# Reading the interface between a nanobody and a LuxR-type protein

The target is an HTH luxR-type domain-containing protein from Actinomycetes, possibly one domain of a longer chain.

Target sequence: MAEPPAPGVAALTAQEEQIAQLAASGLTNKEIAHRLFLSHRTVGAHLYRVFPKLGVTSRAGLRDALGSGGSGGRAMPSRTPRPPP

Starting nanobody: EVQLVESGGGVVQPGGSLRLSCAASGSTVSRSVMAWYRQAPGKQRELVALINASGNILSADSVKGRFTISRVNAKDTVYLQMNSLRPEDTALYYCYMLRNRGGVLSQYWGQGTLVTVSS

Predicted starting complex, target first:
């Protein structure tokens, strides 16, 4: 029996999905860490592993790589730790 | 709901070419990360190539220059053109979709199509 497609070899783990989505919405590693009760170092490590799974080289490309829910059309703040109103 | 159906696998000699297709239903492919993964016997599943929603493409070093992923959004279909095939490319090839719907990510896999490269 060949090994089944295990969750551990799936492209993103559930936590990686959460972190990727939050980063794509503009949250910093520290903000994500606070929200998920992780260290910001741990968030950074997860994002680093996520980037090649999404075809991006930096967090700046995450929103576009994920399609931002299709017809959203929202501009992401590129430098602010939280989106402006 | 989302289904991915691969086709195009088969047996081919070294140096040959093959084109895999992945037809998506229940979702579009234009706003998703689409990828091909492969799993050879006794090995972990590995990324072969991807194309994300912005159109950026990434390929594994082992297939760079030989395999090309492409997407035809109007057909909700993704392709993997495989050239200069070698025995180490023998594997089950899986289509993968990371779908983003309203900020919620979901992952989907096809059933796999077998590629065998043998002399």
């Amino acid at each position: 029996m060949a090994e089944p497609p295990a969750p551990g070899v799936a492209a993103l783990t559930a936590q990686e999905e959460q972190i990727a989505q939050l980063a794509a919405s503009g949250l910093t590693n520290k903000e994500i860490a606070h929200r998920l009760f992780l260290s910001h170092r741990t968030v950074g490590a997860h994002l680093y592993r996520v980037f090649p799974k999404l075809g991006v080289t930096s967090r700046a490309g995450l929103r576009d790589a994920l399609g931002s829910g299709g017809s959203g059309g929202r501009a992401m703040p590129s430098r602010t730790p939280r989106p402006p109103p | 709901e989302v289904q991915l159906v691969e086709s195009g696998g088969g047996v081919v000699q070294p140096g040959g070419s093959l084109r895999l297709s992945c037809a998506a239903s229940g979702s579009t492919v234009s706003r998703s990360v689409m990828a091909w993964y492969r799993q050879a016997p006794g090995k972990q599943r590995e990324l072969v190539a991807l194309i994300n929603a912005s159109g950026n493409i990434l390929s594994a070093d082992s297939v760079k220059g030989r395999f090309t992923i492409s997407r035809v959004n109007a057909k909700d279909t993704v392709y993997l053109q495989m050239n200069s095939l070698r025995p180490e490319d023998t594997a089950l090839y899986y289509c993968y979709m990371l779908r983003n719907r309203g900020g919620v990510l979901s992952q989907y896999w096809g059933q796999g199509t077998l590629v065998t490269v043998s002399s």

The site combines helical residues, including Glu17, Gln21, Pro52 to Leu54 and Asp64 to Leu66, with loop residues such as Gly8 to Leu12, Gly55 and Gly67. The starting nanobody meets it with CDR2, CDR3 and part of its framework. Every change is made in the nanobody, and both chains are numbered sequentially, without an antibody scheme.

However plausible they look, all structures and binding effects here are computed, not measured.

## Mutant 1

Problem: How do p.Leu58Asn in CDR2 and p.Asn100Ser in CDR3 affect the starting design?

Solution: The pair is predicted to be beneficial and becomes the running best. Leu58 rests against target Pro52 and Gly55, whereas Asn58 hydrogen-bonds to the Pro52 backbone. Ser100 gives up asparagine's hydrogen bond to target Leu66 and only grazes it. Elsewhere, binder Arg31 gains a bond to the target Gly67 backbone, while binder Ser54 loosens its contact with target Asp64 and Gln107 loses its bond to target Glu17. Neither change can be credited alone.

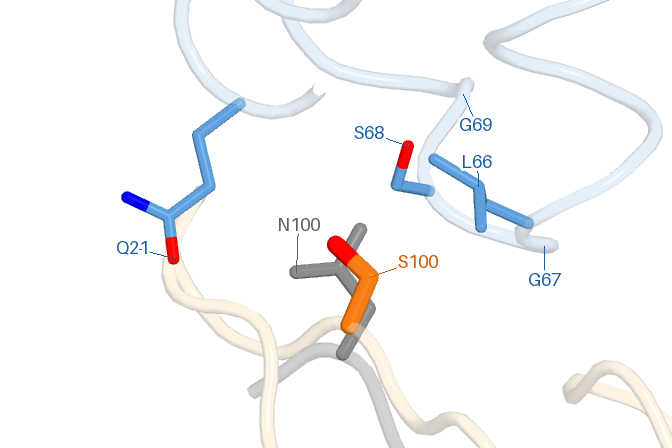
Change p.Asn100Ser near target Leu66 and Ser68, with the old side chain gray, the new one orange and target residues blue. Each close-up shows one of several predicted models, with close polar atoms joined by dashes; the description keeps to bonds found in a majority of the models.

## Mutant 2

Problem: What follows from p.Arg31Ser in CDR1 with p.Ala53Val and p.Ser54Lys in CDR2?

Solution: The set is predicted to be severely damaging, and no reliable complex emerges. In the running best, these three residues hydrogen-bond to the target backbone at Asp64, Ala65 and Gly67. Serine may be too short to replace arginine, and the larger CDR2 side chains may obstruct a close approach.

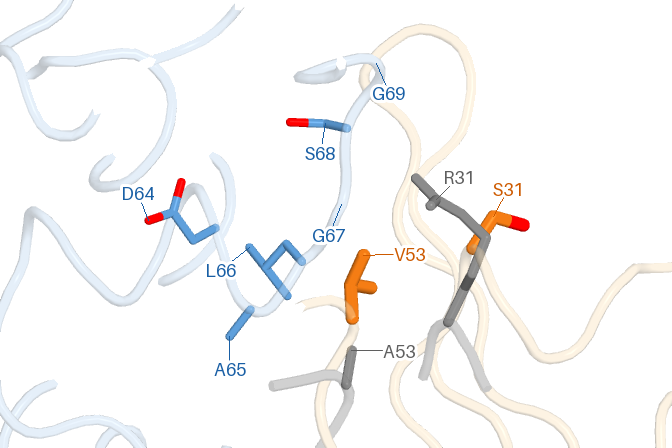
Changes p.Ala53Val and p.Arg31Ser beside target Asp64 to Gly69.

## Mutant 3

Problem: How does p.Arg31Asn fare with p.Ala53Trp and, in CDR3, p.Tyr96Val?

Solution: This combination is predicted to be strongly deleterious, leaving the binding arrangement uncertain. It shortens the residues touching target Gly67 and Ala11, and puts a large ring where binder Ala53 bonds to target Ala65. Crowding there is plausible, though not isolated.

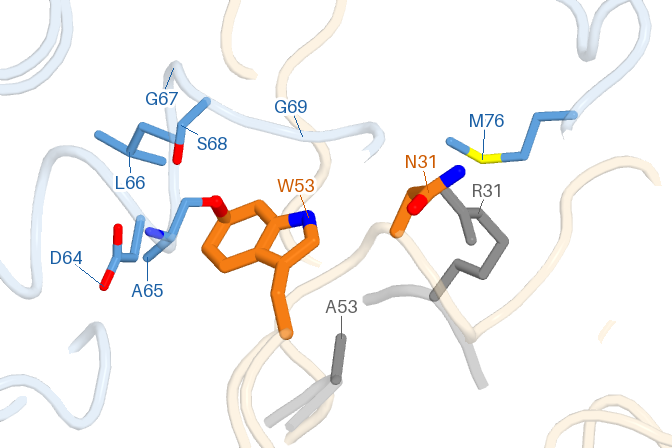
Changes p.Ala53Trp and p.Arg31Asn with target Ala65, Leu66 and Gly67.

## Mutant 4

Problem: What do p.Ser54Ala, p.Asn100Ser's successor p.Ser100Leu, and p.Gly102Arg do together?

Solution: The trio is predicted to be advantageous, and all three carry forward in the running best. Binder Ser54 bonds to the backbone of target Asp64 and Ala65; Ala54 instead lies against Asp64 and bonds to it main chain to main chain. Leu100 packs against target Leu66, which serine only brushes, so added hydrophobic contact may help. Neither glycine nor arginine at binder position 102 makes a lasting contact.

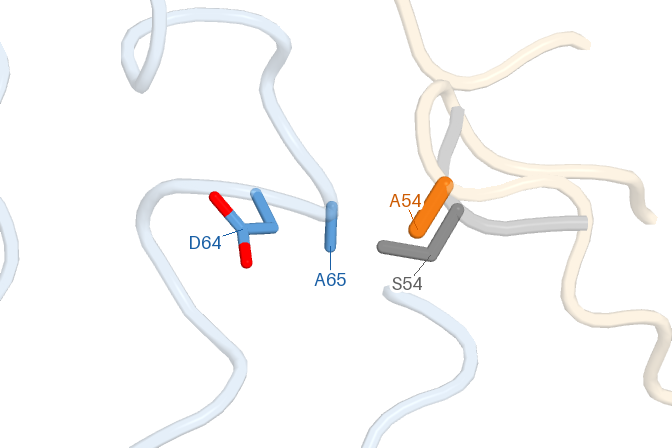
Change p.Ser54Ala beside target Asp64 and Ala65.

## Mutant 5

Problem: What is the effect of combining p.Asn58Val, p.Leu100Val and p.Gln107Thr?

Solution: A heavily damaging effect is predicted, and the binder shifts on the target. Val58 cannot reproduce asparagine's bond to target Pro52, although Val100 still reaches target Leu66. Thr107 bonds to target Glu17 but drops glutamine's bonds to the target Ala11 and Leu12 backbone. Binder Leu47 gains target Val9, while Leu50 loses target Lys53 and Gly55. The new contacts apparently fail to repay the lost ones.

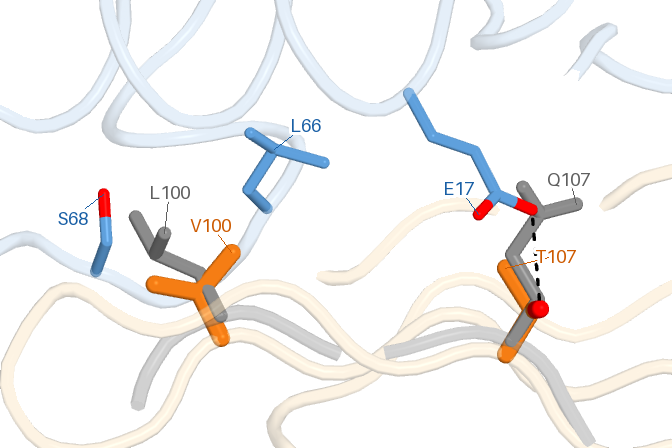
Changes p.Leu100Val and p.Gln107Thr near target Glu17, Leu66 and Ser68, with the old binder laid onto the new pose.

## Mutant 6

Problem: What happens with p.Leu105Tyr alone, in CDR3?

Solution: The change is predicted to be highly deleterious, with no dependable model of the complex. Binder Leu105 nestles among target Glu17, Ala20, Gln21 and Leu66, and its backbone bonds to Gln21. That space probably suits a branched aliphatic side chain better than a longer, rigid phenol.

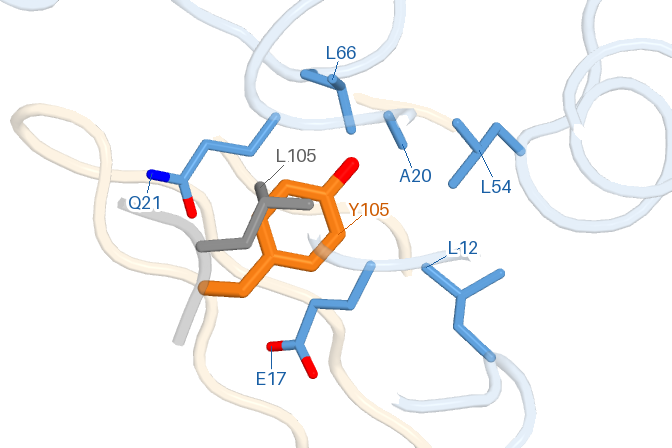
Change p.Leu105Tyr among target Glu17, Ala20, Gln21 and Leu66.

## Mutant 7

Problem: How do p.Val33Ile in CDR1, p.Ala54Asn and p.Arg102Gly compare with the running best?

Solution: Together they are predicted to be very damaging, and the binder changes position. Ile33 keeps valine's contact with target Leu54 and adds Leu66. Asn54 still touches target Asp64 but loses the backbone bond, while binder position 102 remains without a steady partner. The lost bond may matter, but the three effects cannot be separated.

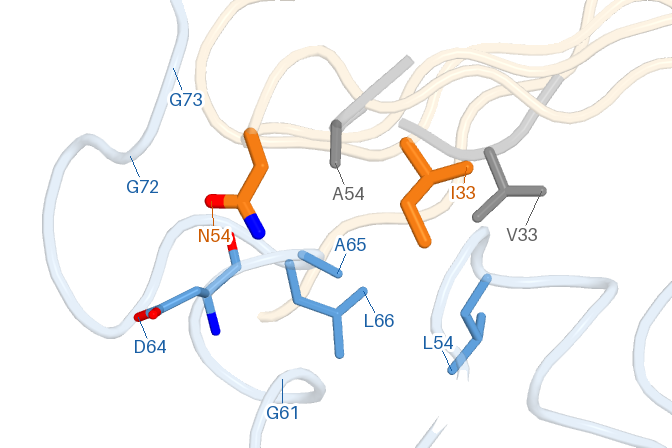
Changes p.Val33Ile and p.Ala54Asn near target Leu54, Asp64 and Leu66.

## Mutant 8

Problem: What results from p.Leu100Arg, p.Gly103Asp and p.Gln107Phe, all in CDR3?

Solution: They are predicted to be strongly deleterious, and no convincing complex forms. Arg100 puts a charge where leucine meets hydrophobic target Leu66, and Asp103 adds another where glycine skims target Gln21. Phenylalanine's side chain cannot replace glutamine's hydrogen bonds to target Ala11 and Leu12. Any of these could contribute.

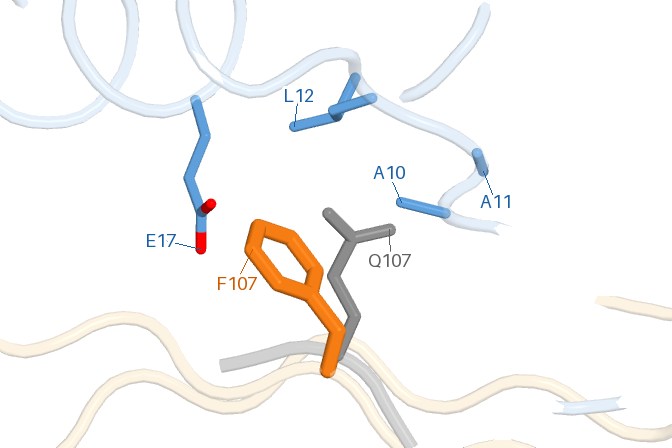
Change p.Gln107Phe near target Ala10, Ala11, Leu12 and Glu17, with the mutant laid onto the earlier pose.

## Mutant 9

Problem: How does p.Ala53Trp behave alongside p.Leu50Met and p.Tyr96Met?

Solution: The prediction is again severely damaging, with the binder's placement unresolved. The methionines replace binder Leu50, which covers target Lys53 to Gly55, and Tyr96, which touches target Ala11. Trp53 is shared with mutant 3, suggesting that bulk beside target Ala65 is unwelcome, but both mutants also lose Tyr96.

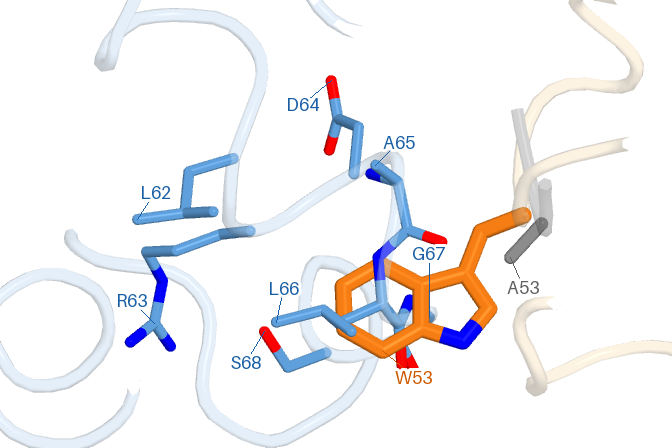
Change p.Ala53Trp near target Ala65 and Leu66, with the mutant laid onto the earlier pose.

## Mutant 10

Problem: What comes of p.Val33Arg, p.Val104Ile and p.Gln107Arg?

Solution: The group is predicted to be highly deleterious and yields no trustworthy complex. Arg33 brings a long, charged side chain where valine touches target Leu54, a likely mismatch. Binder Val104 has only a glancing contact with target Gln21, while Gln107 bonds to the target Ala11 and Leu12 backbone. The joint result cannot judge each change separately.

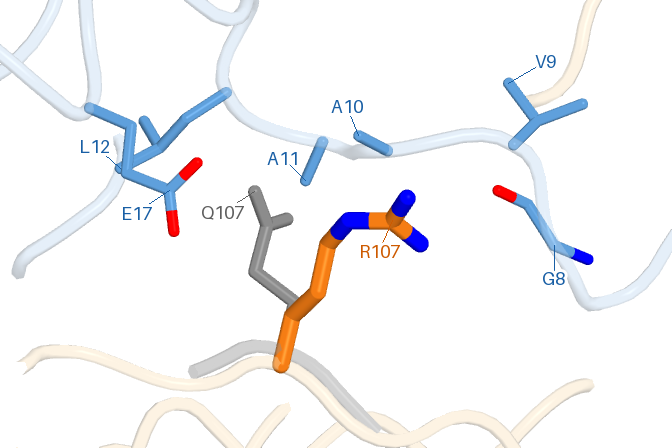
Change p.Gln107Arg near target Leu12 and Glu17, with the mutant laid onto the earlier pose.

## Mutant 11

Problem: What does p.Asn52Ser do by itself in CDR2?

Solution: Although conservative, it is predicted to be severely damaging, and the complex is no longer well defined. Binder Asn52 hydrogen-bonds to the backbone of target Leu54 and Gly55 and leans on Ala65. Serine is polar too, but probably lacks the reach and geometry of the amide.

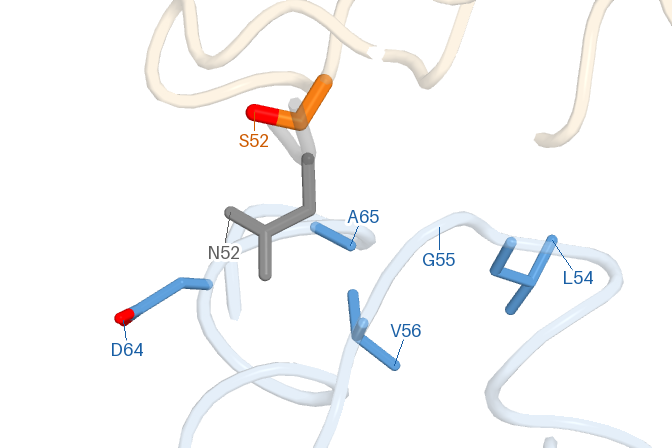
Change p.Asn52Ser beside target Leu54, Gly55 and Ala65.

## Mutant 12

Problem: How does the single change p.Ala53Pro fare?

Solution: Proline is predicted to be strongly deleterious. It touches target Ala65 and Gly67 but loses alanine's backbone bond to Ala65, plausibly because it has no amide hydrogen to donate. The disturbance spreads: binder Ala54 loses its bond to target Asp64, while binder Val33 and Leu98 leave target Leu54 and Leu66, respectively.

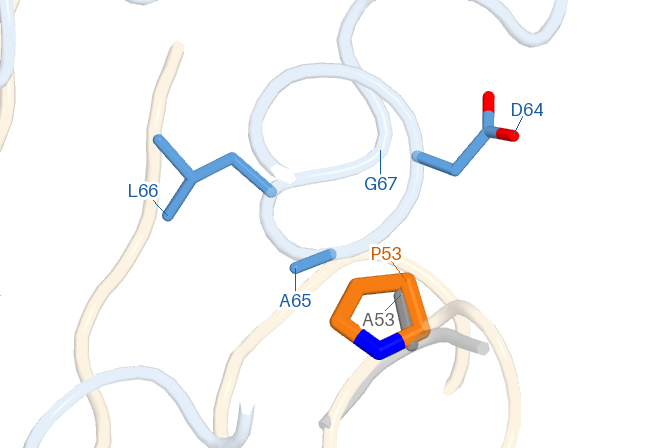
Change p.Ala53Pro beside target Asp64 to Gly67.

## Mutant 13

Problem: What is the effect of p.Asn52Trp alone?

Solution: Tryptophan is predicted to be very damaging, giving no credible binding arrangement. Its indole is unlikely to reproduce asparagine's bonds to target Leu54 and Gly55. Since the smaller serine also fares badly, the position seems to need a particular shape and bonding pattern.

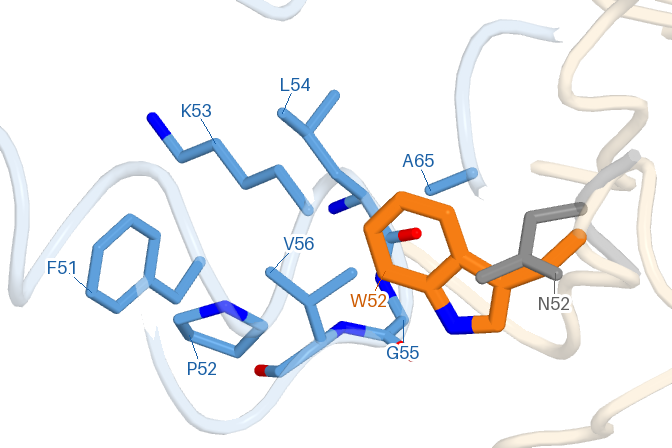
Change p.Asn52Trp near target Leu54, Gly55 and Ala65, with the mutant laid onto the earlier pose.

## Mutant 14

Problem: What does p.Gln107Arg do on its own?

Solution: This change is predicted to be beneficial and joins the running best. Arg107 gives up glutamine's contacts with target Ala10 and Ala11, but keeps a bond to the Leu12 backbone and forms a salt bridge with Glu17. Framework residues Glu46 and Leu47 gain target Gly8 and Val9, while binder Tyr96 loses target Ala11.

Arginine probably suits this spot because it serves both backbone and carboxylate, whereas Thr107 bonds only to Glu17. The result also suggests that mutant 10 suffers from its other changes.

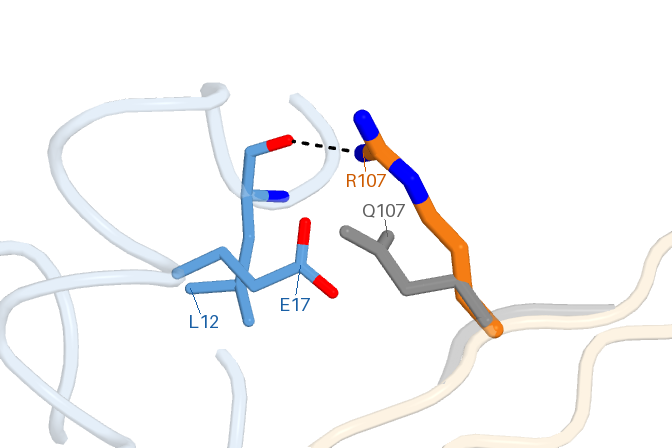
Change p.Gln107Arg with target Leu12 and Glu17, with the old binder laid onto the new pose.

## Mutant 15

Problem: How does p.Asn52Leu perform with p.Val104His?

Solution: The pair is predicted to be highly deleterious, with no reliable placement of the binder. Leucine approximates asparagine's size, but its side chain cannot hydrogen-bond to target Leu54 and Gly55. Since binder Val104 only brushes target Gln21, the change at 52 is the likelier cause.

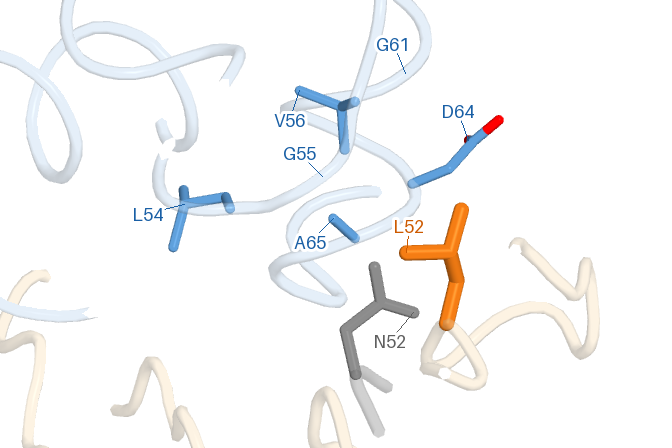
Change p.Asn52Leu beside target Leu54, Gly55 and Ala65.

## Mutant 16

Problem: What follows from p.Leu50Asp, p.Asn52Phe and p.Leu98Phe?

Solution: A severely damaging effect is predicted, and the complex cannot be modelled with confidence. Asp50 puts a charge where leucine covers target Lys53 to Gly55, Phe52 removes the bonding amide, and Phe98 enlarges the residue touching target Leu12 and Leu66. Losing binder Asn52 may be explanation enough.

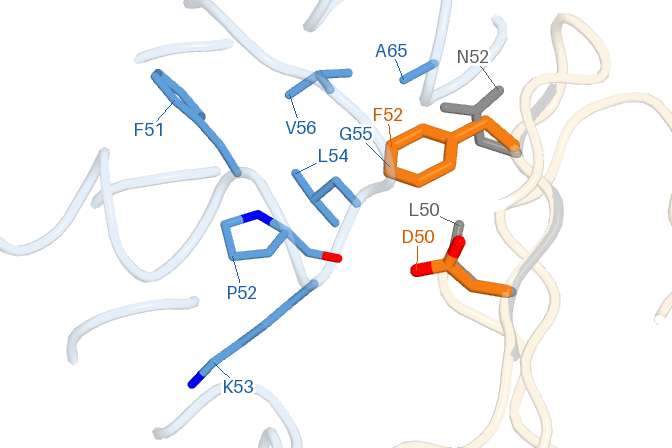
Changes p.Asn52Phe and p.Leu50Asp near target Lys53 to Gly55, with the mutant laid onto the earlier pose.

## Mutant 17

Problem: What happens with p.Leu98Trp alone, in CDR3?

Solution: It is predicted to be strongly deleterious. Trp98 keeps leucine's contact with target Leu12 but trades target Leu66 for Leu54, and binder Leu105 loses touch with target Glu17. The larger ring probably disturbs the fit among these leucines.

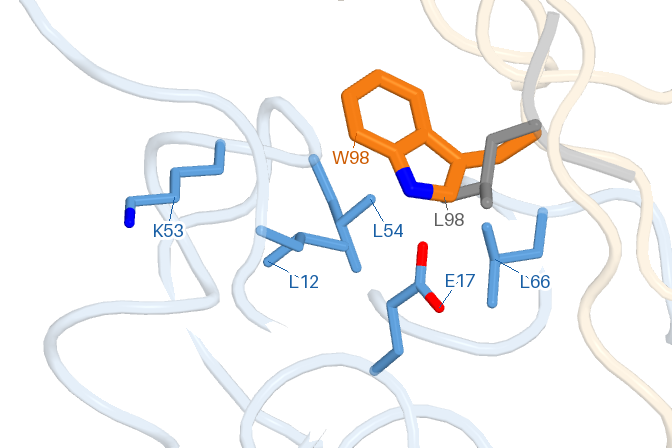
Change p.Leu98Trp among target Leu12, Leu54 and Leu66.

## The resulting design

Mutant 14 is the best overall and is predicted to be highly advantageous relative to the start, with a confidently modelled interface. Against the starting sequence, it carries p.Ser54Ala, p.Leu58Asn, p.Asn100Leu, p.Gly102Arg and p.Gln107Arg.

Final sequence: EVQLVESGGGVVQPGGSLRLSCAASGSTVSRSVMAWYRQAPGKQRELVALINAAGNINSADSVKGRFTISRVNAKDTVYLQMNSLRPEDTALYYCYMLRLRRGVLSRYWGQGTLVTVSS

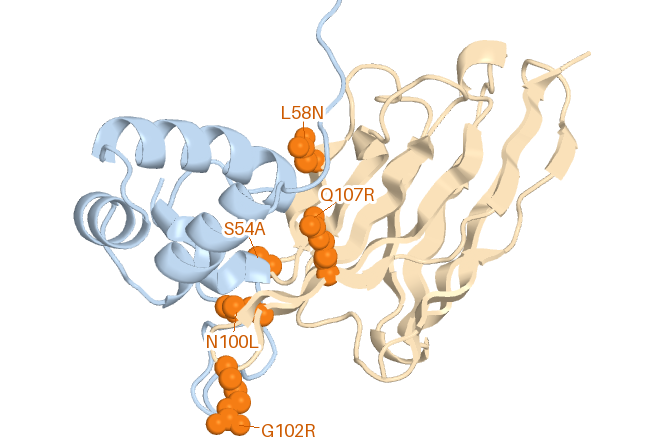
The whole final complex, with the target pale blue, the binder pale orange and side chains that differ from the start as orange spheres.

## What this target wants

The predictions favor a CDR2 that hydrogen-bonds to exposed target backbone. Binder Asn52 serves target Leu54 and Gly55, and small residues at binder positions 53 and 54 lie against target Ala65 and Asp64. Binder Asn58 adds a bond to target Pro52, although it and Ala54 are tested only alongside other changes.

They also favor moderate aliphatic side chains, binder Val33, Leu50, Leu98, Leu100 and Leu105, over the surface formed by target Leu12, Leu54 and Leu66. Binder position 107 does best with arginine, linking the target Leu12 backbone to Glu17, while the framework lines target Gly8, Val9 and Ala11.

The clearest predicted liabilities are replacing binder Asn52, proline at 53, tryptophan at 98 and tyrosine at 105. Bulk at binder position 53 and charges at 33, 50 or 100 also look best avoided, though that evidence comes only from combined changes.